# Fitting a minibinder to a zinc uptake regulation protein

The site on this zinc uptake regulation protein from Acetobacteraceae poses a mixed chemical problem. Its helices and loops put hydrophobic side chains beside charged groups and exposed backbone, so a binder must cover the former while giving the latter suitable partners or access to water.

Target sequence: MKEHVTQPSRGVHQASNAPNGRITSLLNDVIEVLTETDFPLSAYDILRCVSRPDRRRLAPPTIYRALEKLIANGLVGRLESRNAFVRIRTGDPSRLVYCICDRCGAAQAVENTSSCQLIDSAAETLGFQVRHRVMEVQGVCAQCSTCPSFSSASQHPNQNDLPTRAPK

Starting binder, 88 residues: VLTYRQRRSLLLLAIGLLIEEIEEQLKKAKSPGEKRKAKAALRELEQLMAEIDALEEELEGDEEGDRRERYRRLWDRMEEIERRFFGN

Here is the predicted structure of the unmutated complex.
């Protein structure tokens, strides 16, 4: 159908499919996308994954606002070193240490109160009051450490049984 | 899989954002019908929040699966309120 003769003028959707007032489905979809992967996703990646026809009006600022709310409610964590986001799976968000694998890119979190206390105590020797901590370490995860191709100098981690985000 | 506490947090967040959006539309409403529709949706959402608070007290000691199912039903009710206000 080239012409919208039953609708005069430009556009059946000049007002869009509706204001995208489906904030609940957006929040749920973001959580589902982040739950289904161990890989941190950028806001752009999340936007692509949650894009649906009924969300044409979901501009990038809307996804950032949703992420900000999810972070404030302890449901999503931001990895500052990767400018990416993960679902918080367990533990107190303020006490999580994220272990980010240099080979596969997966992130795992572990809650560690002792590390928080040591960091805060070190900062206090300067008279510094800690209000927020970002605790990220980079290295090699257990799966990549035991992978035969990784043990042989990891020339192709994306090809050698390492989980990758392959399109289906 | 979300824990029941995570489902509760997500539900309360979603209700809060929905209330904010409907309050914005109430401010812009130009007809009495639009205003009535917005106020009715807000009352339903406020009642839902009260039910969530009462449910949390009721569920202490209950099994995780039972808690998850109760919160799933509340999520569905929130989505129905959203659909009725914004249309399909």
């Amino acid at each position: 159908m080239k012409e919208h003769v039953t609708q005069p003028s430009r556009g059946v959707h000049q007002a869009s499919n509706a204001p995208n007032g489906r904030i609940t489905s957006l929040l749920n979809d973001v959580i589902e996308v982040l739950t289904e992967t161990d890989f941190p996703l950028s806001a752009y990646d999340i936007l692509r994954c949650v894009s649906r026809p009924d969300r044409r009006r979901l501009a990038p600022p809307t996804i950032y606002r949703a992420l900000e709310k999810l972070i404030a409610n302890g449901l999503v964590g931001r990895l500052e070193s990767r400018n990416a986001f993960v679902r918080i799976r367990t533990g107190d968000p303020s006490r999580l240490v994220y272990c980010i694998c240099d080979r596969c890119g997966a992130a795992q979190a572990v809650e560690n109160t002792s590390s928080c206390q040591l960091i805060d105590s070190a900062a206090e020797t300067l008279g510094f009051q800690v209000r927020h901590r970002v605790m990220e370490v980079q290295g090699v995860c257990a799966q990549c450490s035991t992978c035969p191709s990784f043990s042989s100098a990891s020339q192709h981690p994306n090809q050698n049984d390492l989980p990758t985000r392959a399109p289906k | 899989v979300l824990t029941y506490r995570q489902r509760r947090s997500l539900l309360l967040l979603a209700i809060g954002l929905l209330i904010e959006e409907i309050e914005e539309q109430l401010k812009k409403a130009k007809s009495p019908g639009e205003k009535r529709k917005a106020k009715a949706a807000l009352r339903e959402l406020e009642q839902l929040m009260a039910e969530i608070d009462a449910l949390e007290e009721e569920l202490e000691g209950d099994e995780e699966g039972d808690r998850r199912e109760r919160y799933r039903r509340l999520w569905d009710r929130m989505e129905e309120i959203e659909r009725r206000f914004f249309g399909n």

Every structure and outcome here comes from a prediction model, so each is presumably a sensible estimate but none is a measurement. Residues belong to the binder unless identified as the target's.

## 1. Positions 10, 21 and 82

Changing L to M at position 10, E to L at position 21 and E to Q at position 82 is predicted to impair binding severely. In helix 1, M10 adds target L27 and N28 to leucine's contacts with target I31 and L75, while position 21 stays peripheral. In helix 3, Q82 keeps a hydrogen bond to target T24 but stops packing against it, and the binder shifts. No single change can be blamed, and the starting design remains the baseline.

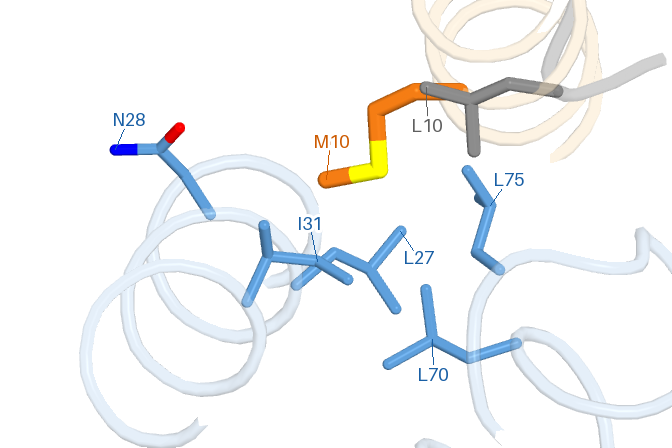
L to M at position 10, with the old side chain gray, the new one orange, and target L27, N28, I31, L70 and L75 blue. Each close-up shows one of several predicted models, with close polar atoms joined by dashes; a bond that most other predictions lack is treated as absent in the text.

## 2. Position 79

E to Q at position 79 is predicted to improve binding. E79, in helix 3, has no stable partner, whereas Q79 hydrogen-bonds to target T24. An amide can donate as well as accept hydrogen bonds, which may suit this spot better than a carboxylate. This mutant becomes the baseline.

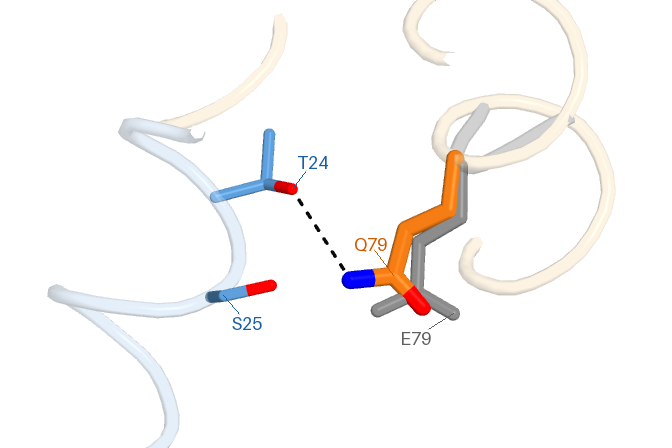
E to Q at position 79 near target T24 and S25, with the old binder overlaid on the new pose.

## 3. Positions 1, 10 and 87

Together, V to A at position 1, L to M at position 10 and G to H at position 87 are predicted to impair binding. A1 keeps its backbone bond to target R87, M10 again reaches target L27 and N28, and H87 gains contact with target V12. However, W75 loses target N28, perhaps displaced by methionine. The baseline stands.

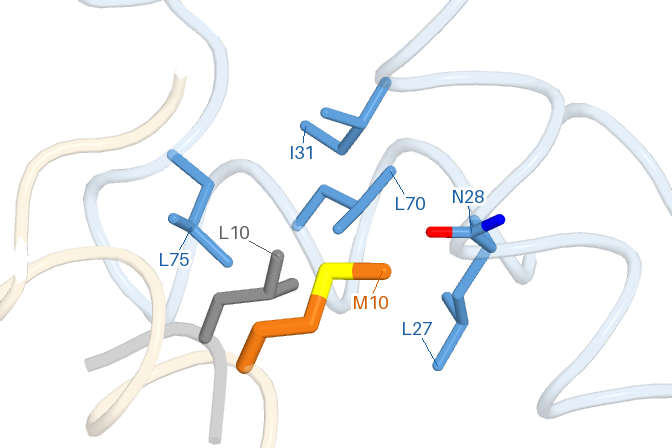
L to M at position 10 among target L27, N28, I31 and L75.

## 4. Positions 2, 10 and 82

L to Q at position 2, L to H at position 10 and E to R at position 82 are predicted to impair binding greatly. The mutant cannot be placed reliably, so its contacts are unknown. It replaces two leucines that touch target I31 with polar residues and reverses a charge beside target T24, any of which could be costly.

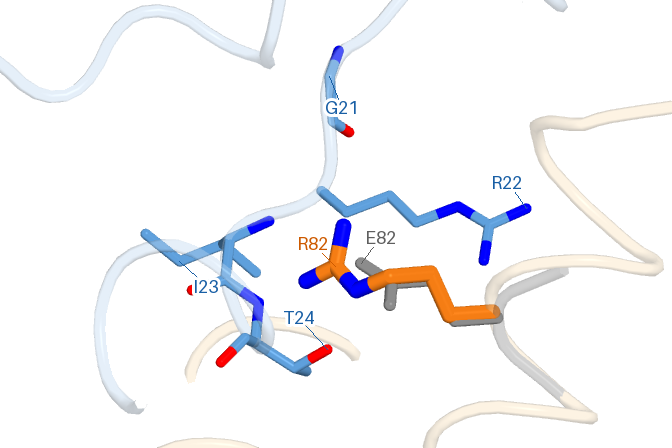
E to R at position 82, superimposed on the baseline pose near target G21, R22, I23 and T24.

## 5. Positions 10, 13 and 16

Predicted binding improves with L to F at position 10, L to A at position 13 and G to E at position 16. F10 retains target I31 and L75 and adds target L27, N28 and L70. The smaller A13 relinquishes target L27, while E16, unlike glycine, touches target K69 and hydrogen-bonds to target N73. The binder moves, bringing S9 against target N73 too. Alanine may make room for the ring, although the effects are not separated. All three changes enter the baseline.

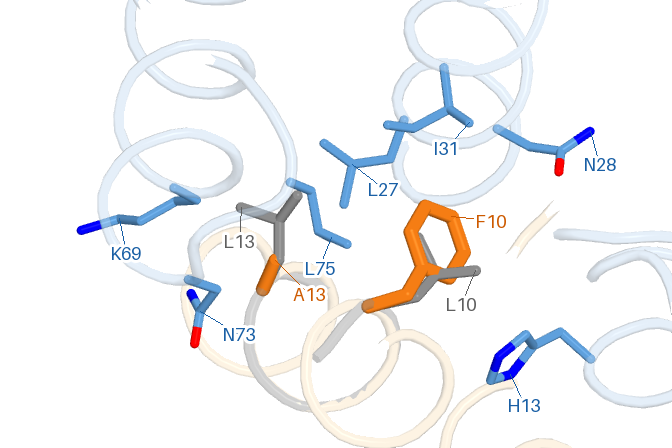
L to F at position 10 and L to A at position 13 near target L27, I31, K69 and N73, with the old binder overlaid on the new pose.

## 6. Positions 6, 82 and 83

The mutant with Q to N at position 6, E to Y at position 82 and R to K at position 83 is predicted to bind far more weakly. The shorter N6 loses hydrogen bonds to target R87 and I88. Y82 rests on target P19, abandoning glutamate's bonds to target I23 and T24, while position 83 remains marginal. Losing polar anchors on both helices is a plausible cause.

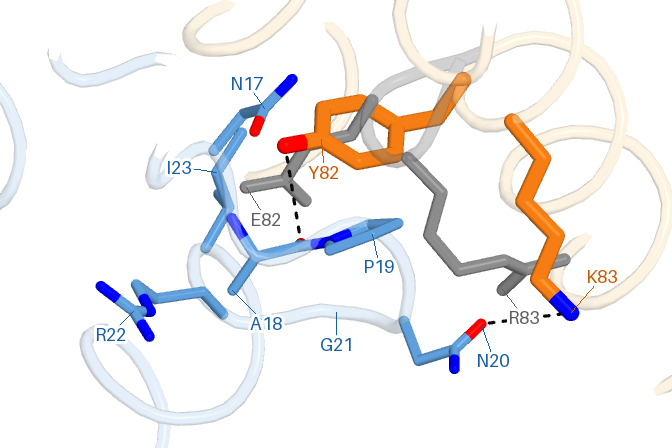
E to Y at position 82 and R to K at position 83 beside target N17 through I23.

## 7. Position 21

E to K at position 21 leaves predicted binding about level. A salt bridge with target R65 becomes a close pairing of positive charges, but E20 takes over the bridge in the shifted complex, possibly compensating. The change is not kept.

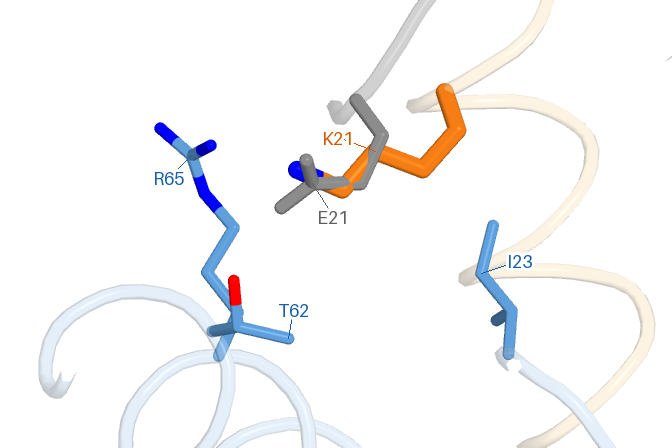
E to K at position 21 near target I23, T62 and R65.

## 8. Positions 2, 16 and 79

Combining L to E at position 2, E to R at position 16 and Q to N at position 79 is predicted to impair binding. Position 2 stays at the fringe. R16 loses the bond to target N73 and puts positive charge by target K69, while N79 keeps its bonds to target G21 and T24 but not target N20. F10 also leaves target I31, so several losses may add up.

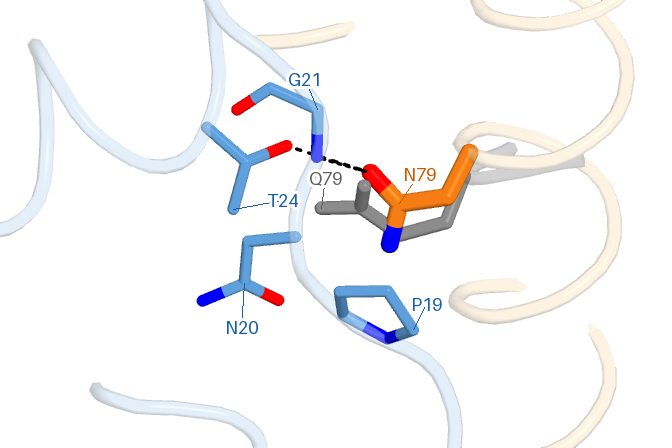
Q to N at position 79 beside target P19, N20, G21 and T24.

## 9. Positions 1, 10 and 75

Predicted binding is impaired by V to G at position 1, F to L at position 10 and W to F at position 75. G1 disengages from target T35 and R87, L10 retains only target L27 and L75, and F75 trades target H13 and Q14 for target T24. Reduced hydrophobic coverage at position 10 is a likely contributor, though it is not isolated.

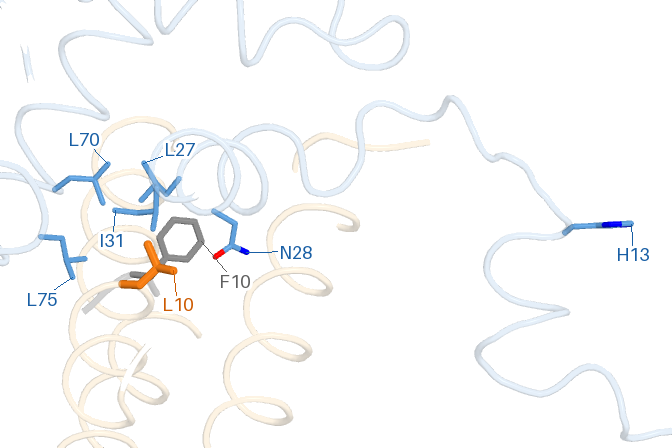
F to L at position 10 among target L27, N28, I31, L70 and L75.

## 10. Position 1

V to A at position 1 has little predicted effect on binding. Packing moves from target T35 to target V5, while the bond to target R87, which uses the binder's backbone, persists. The baseline keeps valine.

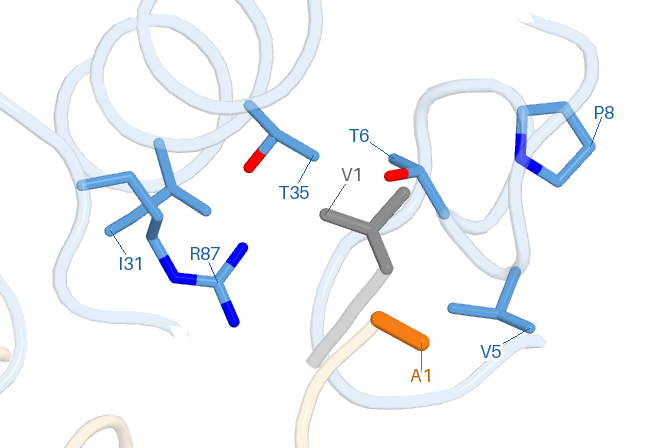
V to A at position 1 near target V5, T35 and R87.

## 11. Positions 18, 82 and 88

L to I at position 18, E to S at position 82 and N to R at position 88 are jointly predicted to impair binding. I18 keeps target I23 but loses target T24, and position 88 remains unengaged. S82 touches target N20 and makes none of glutamate's hydrogen bonds, probably because it is too short.

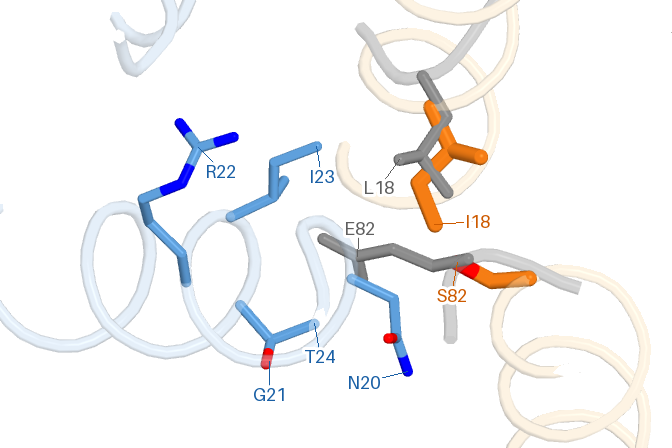
E to S at position 82 and L to I at position 18 beside target N20 through T24.

## 12. Position 7

With R to N at position 7, predicted binding is essentially unchanged. R7 only grazes target V12 and N7 finds no lasting partner, so little seems to be at stake. The baseline stays.

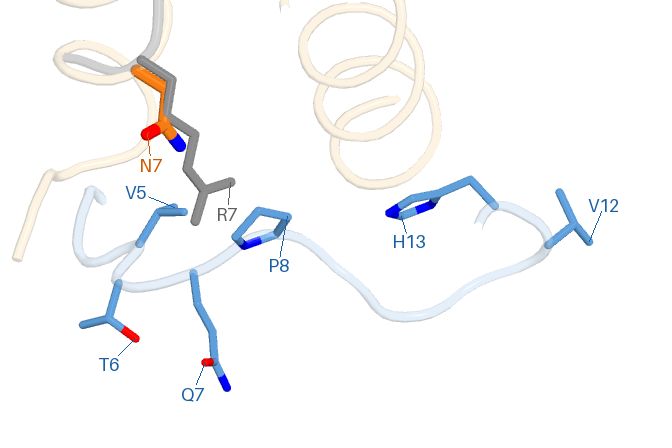
R to N at position 7 near target P8, V12 and H13.

## 13. Position 14

A to S at position 14 is predicted to be roughly neutral for binding. Both small side chains merely brush target T24 and L27, and the hydroxyl gains no hydrogen bond to the target. Serine is not adopted.

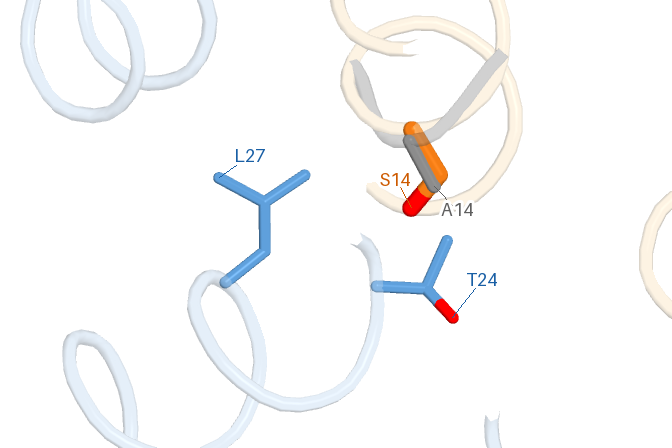
A to S at position 14 facing target T24 and L27.

## 14. Position 82

E to N at position 82 is predicted to impair binding sharply. E82 hydrogen-bonds to the backbone of target I23 and T24 and to the latter's hydroxyl, whereas N82 hardly reaches the target. Glutamate probably caps the start of this target helix, where free backbone NH groups favor a negative charge. This single change isolates the importance of E82, though it alters length and charge together.

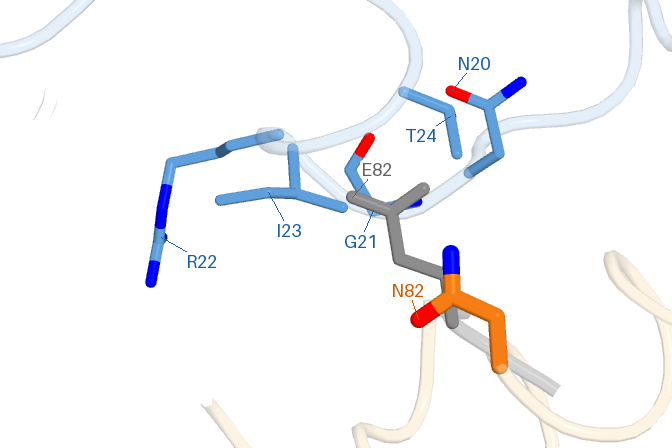
E to N at position 82 beside target G21, R22, I23 and T24.

## 15. Position 1

Predicted binding holds steady with V to G at position 1. Contact with target T35 disappears but the backbone bond to target R87 survives, suggesting that the side chain is dispensable. The baseline is unchanged.

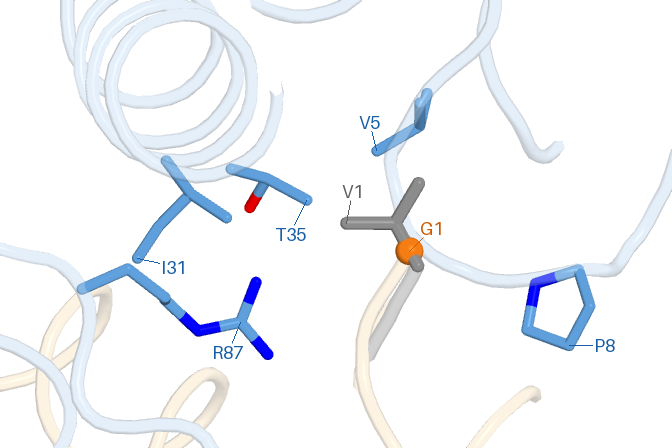
V to G at position 1 near target I31, T35 and R87.

## 16. Positions 14, 17 and 75

A to V at position 14, L to Y at position 17 and W to F at position 75 are predicted to improve binding. V14 packs against target T24 and L27, which alanine only skims. Y17 adds target K69 to leucine's contacts with target I23, L27, R65 and A66. F75 still touches target H13, loses its hydrogen bond there, and exchanges target Q14 for target T24. E20 also gains a salt bridge to target R65. Fuller packing may explain the gain, but the credit belongs to the set, and all three changes are kept.

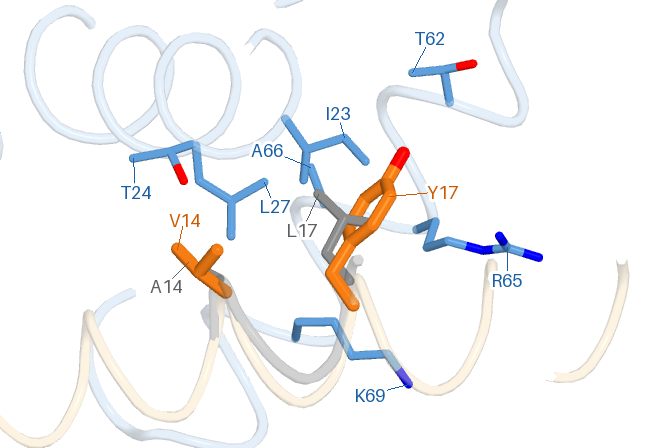
L to Y at position 17 and A to V at position 14 against target I23, T24, L27, R65 and K69.

## The final design

Mutant 16 is the best overall and is predicted to bind far better than the start. It carries F10, A13, V14, E16, Y17, F75 and Q79.

Final sequence: VLTYRQRRSFLLAVIEYLIEEIEEQLKKAKSPGEKRKAKAALRELEQLMAEIDALEEELEGDEEGDRRERYRRLFDRMQEIERRFFGN

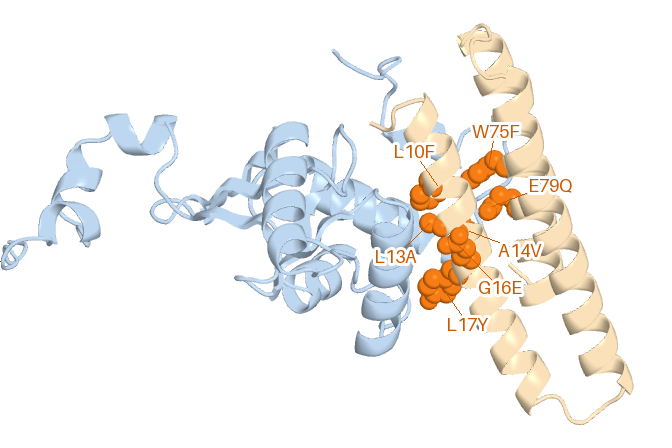
The final complex, with the target pale blue, the binder pale orange and side chains that differ from the start as orange spheres.

## What this target wants

On helix 3, the predictions favor glutamate at position 82 for the backbone of target I23 and T24, and glutamine at position 79 for target T24. Single changes support both.

On helix 1, they favor aromatic F10 and Y17 with hydrophobic V14 around target L27, a small residue at position 13, and hydrogen-bonding partners at the edges: E16 for target N73 and Q6 for target R87 and I88. These preferences, like that for F75 on helix 3, rest on combined changes.

Positions 1, 7 and 21 tolerate the single changes tried. The predictions argue most strongly against replacing E82, since every mutant lacking it fares worse. More tentatively, they disfavor methionine or histidine at position 10, arginine at position 16, and shortening Q6 or Q79.